Side-chain replacements in a nanobody directed at a tobacco glutathione S-transferase

Target, the C-terminal domain of glutathione S-transferase APIC from Nicotiana tabacum: DPKKMPIMSVWMEVEGQKFEPHASKLTWELGIKPIIGMTTDDDAVKESEVQLSKVLDIYETRLAESKYLGGDSFTLVDLHHIPNIYYLMSTKVKEVFDSRPRVSAWCADILARPAWVKGLEKLQK

Starting binder, a 119-residue nanobody: EVQLLESGGGEVQPGGSLRLSCAASGFTLSEYEMSWYRQAPGKQREWVSHIFSDGKTDYAESVKGRFTISRDNAKNTLYLQMSSLRAEDTAVYYCARFSRGFLSYSMVWGQGTLVTVKP

A model of the two together, with the target as the first chain:
């Protein structure tokens, strides 16, 4: 559908420029650094939480009018969010997602995808 | 085969300096994040310093201002310049390569080099 390509391009850009940099930094500071013994940078966490919150407010509005970020079906746009969201749900940042009902439901939906669940089981073996 | 080989350890007086080296083989050092860790007798291994692939660095509070991590990409070697050494710096020092995969991470460790700060 030609109309879906411009919409997907917009939301891929939002993911790459707005969501990913802040989510990735939180994953590093809160999810990875403690495991490998490095010290969490609390100022970076505070700043990234603020920026992530702004992005998720935009997502909350988008998800009021669209089932997924790119439209009425799951696409690559949604898929690109899964690794960071997966890690962040076990950190204090979970509340940032859960405080936004549509974002929260979207996270539950994309994390429950059969292909993702099967891939995760293989990695954990 | 990926290998890390530390050298440069030895005995030094308090206040002294040493430079540790970590020769990397089997991979391009500048493409990865690299760290130094240390382990004193009877204690858990602790993080000392980290250098990111873009060259930014970070340090444990206990060594800030005294230790400098660096690399020489042409020699594929990581360094730890230590100054103002103290007795509590006595430990085996390890070079480590950090990498992150899809839902995993890995650490590759060297064999370690002993630093002893004698009174």
């Amino acid at each position: 559908d030609p109309k879906k390509m411009p919409i997907m391009s917009v939301w891929m850009e939002v993911e790459g420029q707005k969501f990913e940099p802040h989510a990735s930094k939180l994953t590093w500071e809160l999810g990875i650094k403690p495991i490998i013994g490095m010290t969490t940078d609390d100022d970076a966490v505070k700043e990234s939480e603020v920026q992530l919150s702004k992005v998720l407010d935009i997502y909350e509005t988008r998800l009021a009018e669209s089932k997924y970020l790119g439209g009425d079906s799951f696409t690559l746009v949604d898929l690109h969010h899964i690794p960071n969201i997966y890690y962040l749900m076990s950190t204090k940042v979970k509340e940032v997602f859960d405080s936004r009902p549509r974002v929260s439901a979207w996270c539950a939906d994309i994390l429950a995808r059969p292909a993702w669940v099967k891939g995760l089981e293989k990695l954990q073996k | 085969e990926v290998q890390l080989l530390e050298s440069g350890g030895g005995e030094v007086q308090p206040g002294g300096s040493l430079r540790l080296s970590c020769a990397a083989s089997g991979f391009t050092l500048s493409e990865y994040e690299m760290s130094w860790y240390r382990q004193a007798p009877g204690k858990q291994r602790e993080w000392v310093s980290h250098i990111f692939s873009d060259g930014k660095t970070d340090y444990a509070e206990s060594v800030k201002g005294r230790f400098t991590i660096s690399r020489d990409n042409a020699k594929n070697t990581l360094y730890l310049q230590m100054s103002s050494l103290r007795a509590e710096d006595t430990a085996v020092y390890y070079c480590a390569r950090f990498s992150r995969g899809f839902l995993s991470y890995s650490m590759v460790w060297g064999q370690g080099t002993l630093v002893t700060v004698k009174p």

The site has two largely hydrophobic patches. The first, a helix and loop running from target Trp28 to Met38, meets binder framework residues Tyr37 and Trp47, CDR2 residues His50, Phe52 and Asp58, and CDR3 residues Phe98, Arg100 and Tyr105. The second, formed by target helix residues Pro83, Tyr86, Tyr87, Trp116 and Leu123, receives Phe102 and Leu103 of CDR3. Numbering is sequential along each chain and follows no antibody scheme.

All structures and binding outcomes here are computed predictions, not measurements. Each mutant is compared with its parent, the best design up to that point.

1. F52I and F98K replace two binder rings that touch target Trp28, with Phe98 also contacting target Ile32 and Ile36. The predicted effect on binding is strongly detrimental, and the parent is kept. The mutant cannot be placed reliably, so its contacts are unknown. Lost aromatic packing and a charge among hydrophobic residues are both plausible causes.

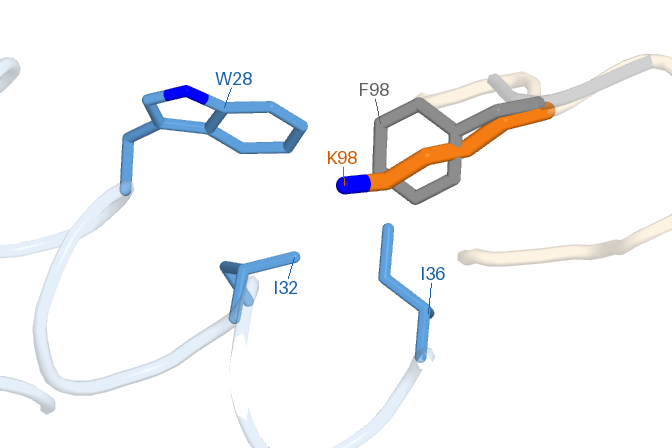
F98K overlaid on the parent's pose, with the old side chain gray, the new one orange, and target Trp28, Ile32 and Ile36 blue. Throughout, dashed lines are the polar contacts of just the one model drawn; a bond that most other predictions lack is treated as absent in the text.

2. F52Y and F102Y each add a hydroxyl, to binder rings lying against target Trp28 and against target Pro83 and Trp116, respectively. With both in place, predicted binding rises, and this mutant becomes the parent. The rings keep their partners, while target Trp28 gains a hydrogen bond from binder Tyr52 and packing from His50. Adding a polar bond without sacrificing packing probably helps, although the two replacements are not tested separately.

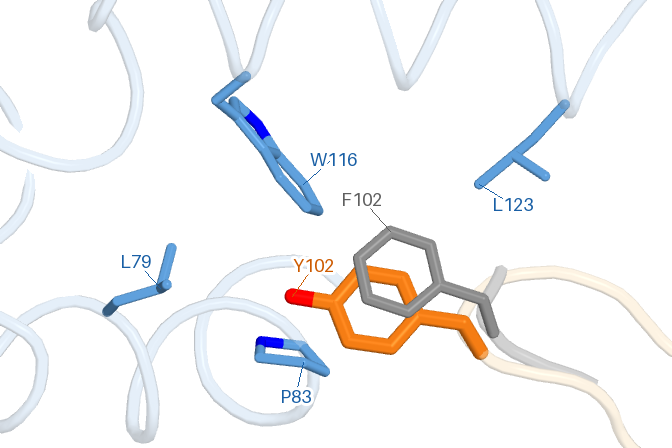
F102Y beside target Leu79, Pro83, Trp116 and Leu123.

3. H50W enlarges a binder residue that contacts target Trp28 and Met38, and S104G removes a side chain that only grazes target Tyr87. The computed outcome is a complex of about the same stability, so the parent stays. Binder Trp50 additionally reaches target Ile36, but the backbone hydrogen bond from binder Leu103 to target Tyr87 disappears. The gain and loss may cancel.

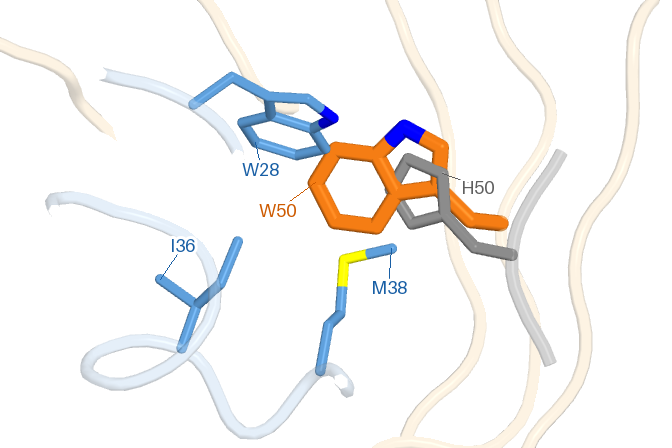
H50W with target Trp28, Ile36 and Met38.

4. Y52W replaces the binder tyrosine that lies against and hydrogen-bonds to target Trp28, and R100L replaces the arginine resting on target Ile32. Where these are made, predicted affinity drops steeply, and neither is kept. No dependable binding arrangement emerges. Tryptophan may be too bulky here, or the arginine may matter more than its contact suggests.

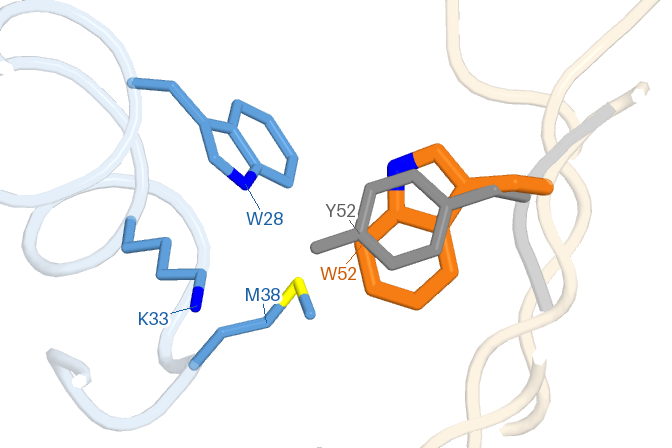
Y52W near target Trp28, Lys33 and Met38.

5. This mutant combines E33D, L103V and S104N. Binder Glu33 and Ser104 only brush target Trp28 and Tyr87, respectively, while binder Leu103 contacts target Pro83, Tyr86 and Leu120 and bonds through its backbone to Tyr87. The modelled effect on binding is favorable, and all three are carried forward. Binder Val103 keeps the backbone bond and the Leu120 contact, while Asp33 and Asn104 remain marginal. Binder Tyr102 now hydrogen-bonds to the backbone of target Leu79, perhaps because a smaller neighbor lets the loop settle differently.

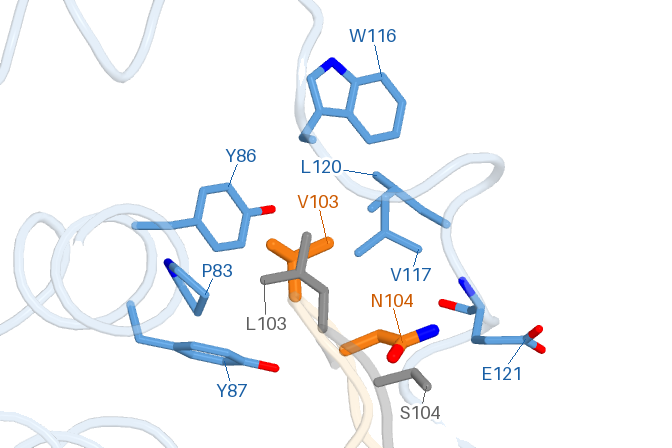
L103V and S104N among target Pro83, Tyr86, Tyr87, Trp116 and Leu120.

6. N104K and M107E put charges at binder positions that lightly touch target Tyr87 and Ile36, respectively. With this pair in place, predicted binding falls, and the parent is retained. Binder Lys104 reaches target Leu123 and Glu107 stays peripheral, but binder Phe98 loses target Trp28 and Ile32, and binder Arg100 loses a contact with target Tyr87. Charge at the rim of these hydrophobic patches may disturb the packing within them.

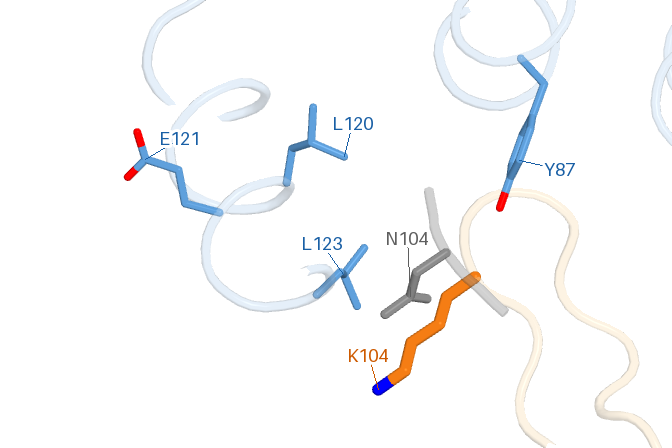
N104K with target Tyr87, Leu120, Glu121 and Leu123.

7. Y52R removes the binder ring bonded to target Trp28, and Y105W enlarges the one covering target Ile35 and Ile36. The predicted outcome is a greatly destabilized complex, and the parent stands. Binder Arg52 lies near the similarly charged target Lys25, while binder Trp105 keeps both isoleucine contacts. Binder Tyr102 and Val103 lose their hydrogen bonds, though Asn104 gains one to target Tyr87. Repulsion and the lost hold on Trp28 are the likeliest causes.

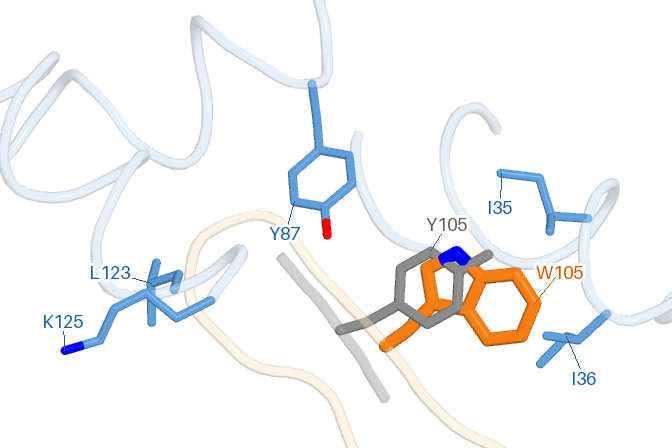
Y105W beside target Ile35, Ile36 and Tyr87.

8. H50V, F98L and Y102V exchange three binder rings for aliphatic groups. His50 touches target Trp28 and Met38, Phe98 touches target Trp28, Ile32 and Ile36, and Tyr102 engages target Leu79, Pro83 and Trp116. Where all three are made, computed affinity falls sharply, and the mutant is set aside. The binder shifts, with Val50 keeping only target Met38, Leu98 keeping only target Ile36, and Val102 moving to target Thr27 and Tyr87. The smaller side chains at 50 and 98 probably cannot enclose Trp28 as the rings do.

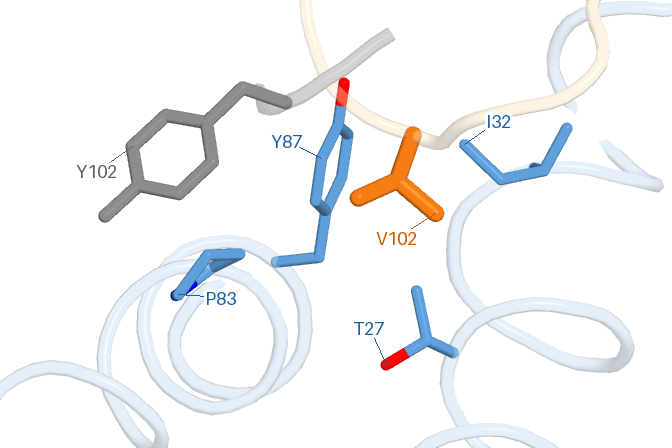
Y102V with target Thr27, Ile32, Pro83 and Tyr87, the parent overlaid on the mutant's pose.

9. Y102L replaces the binder tyrosine that bonds to target Leu79 and rests on Pro83 and Trp116, while S106M alters a residue with no lasting target contact. The predicted effect on binding is roughly neutral, and the parent is unchanged. Binder Leu102 contacts target Pro83 and Leu123, Met106 stays unengaged, and the binder Asn104 backbone bonds to target Tyr87. The new contacts may offset the lost Leu79 bond.

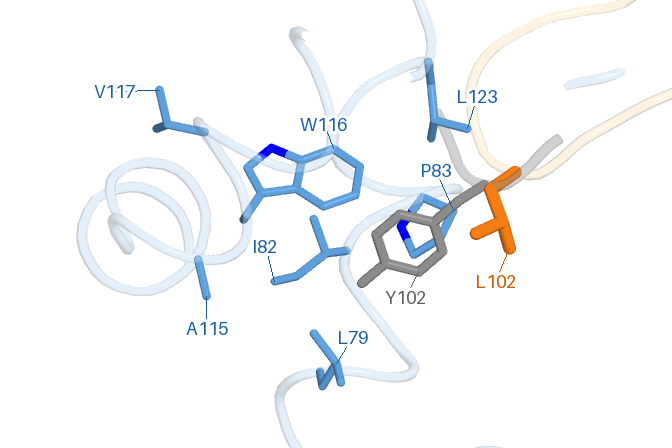
Y102L among target Leu79, Pro83, Trp116 and Leu123.

10. D33S, Y52F and S106M alter binder Asp33, which skims target Trp28, binder Tyr52, which hydrogen-bonds to it, and the unengaged Ser106. With these in place, predicted binding falls far below that of the parent, which is kept. Modelling yields no trustworthy complex, so contacts cannot explain the loss. The missing hydroxyl may contribute, but the starting design is placed on the target with Phe52, and Met106 occurs in a neutral mutant. D33S or the combination is therefore also suspect.

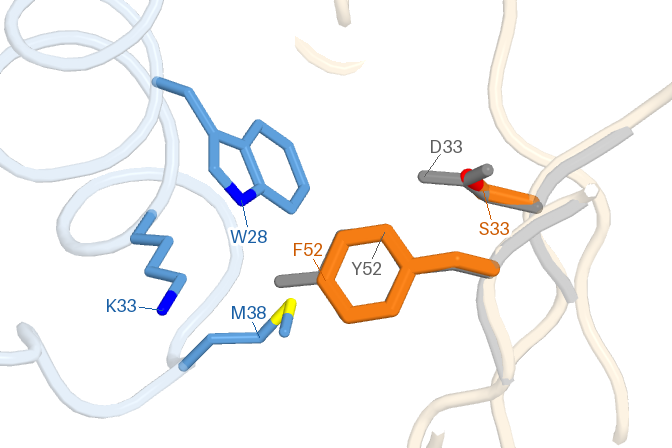
Y52F and D33S overlaid on the parent's pose, near target Trp28, Lys33 and Met38.

11. D58E, Y105F and M107L are made together. Binder Asp58 now only grazes target Lys33 and Thr39, binder Tyr105 covers target Ile35 and Ile36, and binder Met107 brushes Ile36. The computed outcome is a more stable complex, and this mutant becomes the parent. Binder Glu58 forms a salt bridge with target Lys33, despite lying near target Glu29. Binder Phe105 adds target Ile32 and Tyr87 to its contacts, and Leu107 settles against target Ile36. A longer acid and fuller hydrophobic coverage could each contribute.

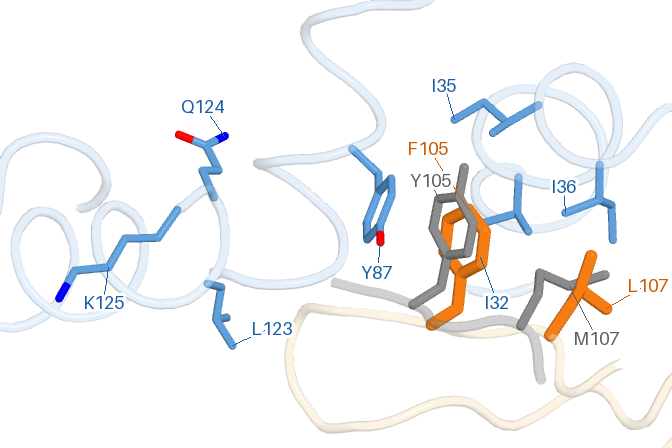
Y105F and M107L with target Ile32, Ile35, Ile36 and Tyr87.

12. Y102W, V103L and N104G alter consecutive CDR3 residues. In the current parent, Tyr102 bonds to target Leu79 and touches Pro83, Val103 contacts target Tyr86, Trp116 and Leu123, and Asn104 touches target Leu123. Where these are made, predicted affinity is essentially preserved, and the parent remains. Binder Trp102 lies against target Leu79, Pro83 and Trp116 without the hydrogen bond. Binder Leu103 adds Pro83 and keeps its backbone bond to target Tyr87, while Gly104 makes little contact. Extra packing appears to balance the losses.

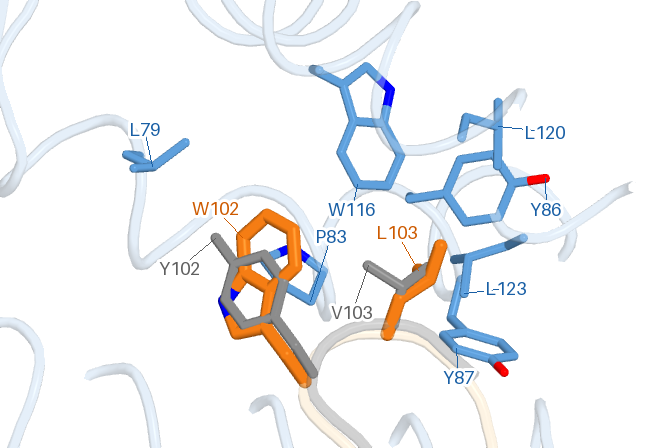
V103L and Y102W among target Leu79, Pro83, Tyr86 and Trp116.

13. V103W, N104L and F105L change the binder valine that contacts target Tyr86, Trp116 and Leu123, the asparagine on target Leu123, and the ring spanning target Ile32, Ile35, Ile36 and Tyr87. The predicted effect on binding is detrimental, and none is adopted. Binder Trp103 meets target Pro83, Tyr87 and Trp116, Leu104 retains its contact, and Leu105 covers only target Ile32 and Ile36. Binder Phe98 and Arg100 leave Ile32, and Tyr102 loses its hydrogen bond. Bulk at 103 and a missing ring at 105 may together displace the loop.

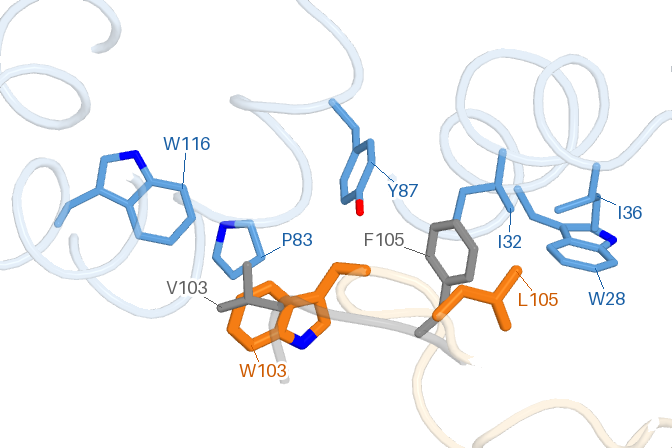
V103W and F105L with target Ile32, Ile36, Pro83, Tyr87 and Trp116, the parent overlaid on the mutant's pose.

14. Y102W, V103L and N104S replace the binder residues that engage target Leu79 and Pro83, target Tyr86, Tyr87, Trp116 and Leu123, and target Leu123, respectively. With these in place, modelled binding stays about level, and the parent is kept. Binder Trp102 again trades a hydrogen bond for packing, Leu103 keeps the valine's partners, and Ser104 skims target Tyr87. Binder Tyr37 loses its packing against target Ile36. Comparison with mutant 12 suggests that serine and glycine serve equally at 104.

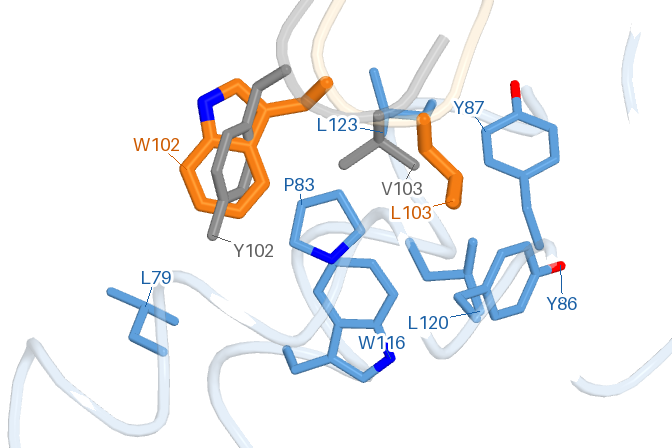
V103L and Y102W beside target Leu79, Pro83, Tyr87, Trp116 and Leu123.

15. H50F, Y102A and V103I replace the binder histidine on target Trp28 and Met38, the tyrosine on target Leu79 and Pro83, and the valine on target Tyr86, Trp116 and Leu123. The predicted outcome leaves the complex about as stable as before, and the parent stays. Binder Phe50 keeps both partners, Ala102 scarcely reaches target Pro83, and Ile103 exchanges target Tyr86 for Pro83. Binder Arg100 gains a hydrogen bond to target Ser24, while Phe105 loses target Tyr87. A ring at 102 seems dispensable here, perhaps because other contacts compensate.

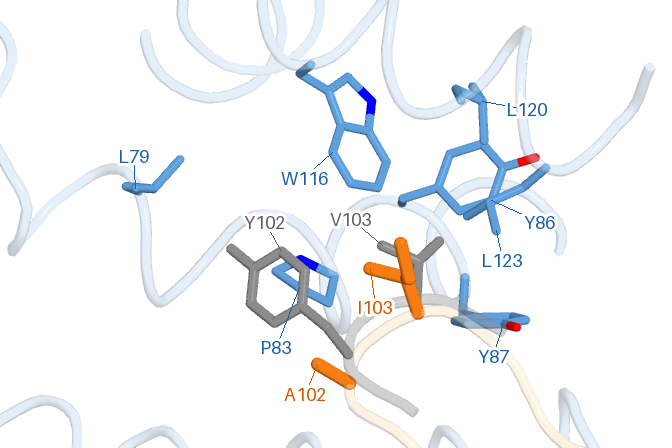
V103I and Y102A with target Leu79, Pro83, Tyr86, Trp116 and Leu123.

16. Y102W and N104G replace the binder tyrosine bonded to target Leu79 and the asparagine touching target Leu123. Where this pair is made, expected affinity is largely preserved, and the parent is retained. Binder Trp102 rests on target Leu79 and Pro83, Gly104 makes only glancing contact, and Phe105 loses target Tyr87. This mutant differs from mutant 12 only at 103, suggesting that valine and leucine are interchangeable in this setting.

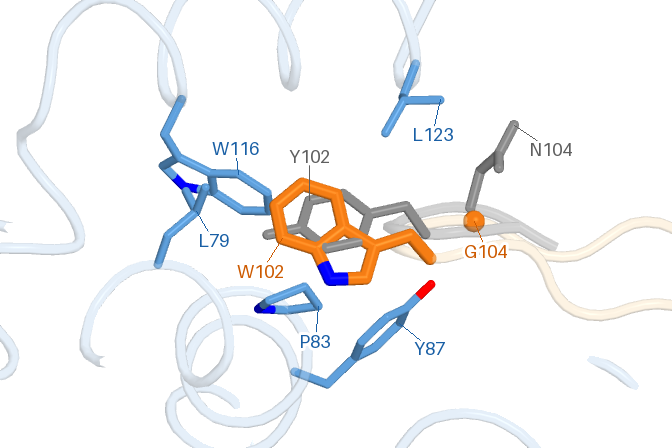
Y102W and N104G near target Leu79, Pro83, Tyr87 and Leu123.

The best design overall is mutant 11, which carries E33D, F52Y, D58E, F102Y, L103V, S104N, Y105F and M107L. Its interface is modelled with confidence, and it is predicted to bind far better than the starting nanobody.

Final sequence: EVQLLESGGGEVQPGGSLRLSCAASGFTLSEYDMSWYRQAPGKQREWVSHIYSDGKTEYAESVKGRFTISRDNAKNTLYLQMSSLRAEDTAVYYCARFSRGYVNFSLVWGQGTLVTVKP

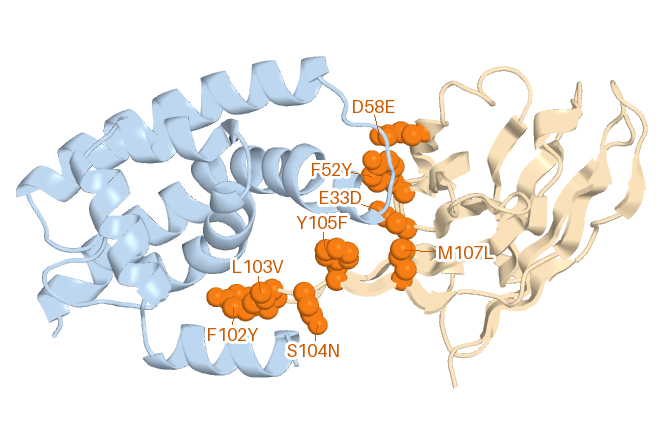
The final complex, with the target pale blue, the binder pale orange and side chains that differ from the start as orange spheres.

The predictions favor a binder that surrounds target Trp28 with rings: a hydrogen-bonding tyrosine at 52, phenylalanine at 98, and histidine or another aromatic at 50. Beside these, they favor hydrophobic cover of target Ile32, Ile35 and Ile36 by binder Phe105 and Leu107, along with a glutamate at 58 that reaches target Lys33. Framework Tyr37 and Trp47, never varied, hold target Ile36 through Met38.

At the second patch, the favored residue at binder position 103 is a medium-sized aliphatic one whose backbone bonds to target Tyr87. Position 102 is more permissive, since tyrosine bonds to target Leu79 but tryptophan, leucine and alanine all appear in neutral mutants. Small, uncharged residues suit 104.

The predictions disfavor mutants that remove rings around target Trp28, replace binder Tyr52, introduce charge at 98 or at 104 and 107, or pair a bulky 103 with a smaller 105. Because every mutant carries several replacements, these preferences for single positions remain inferences.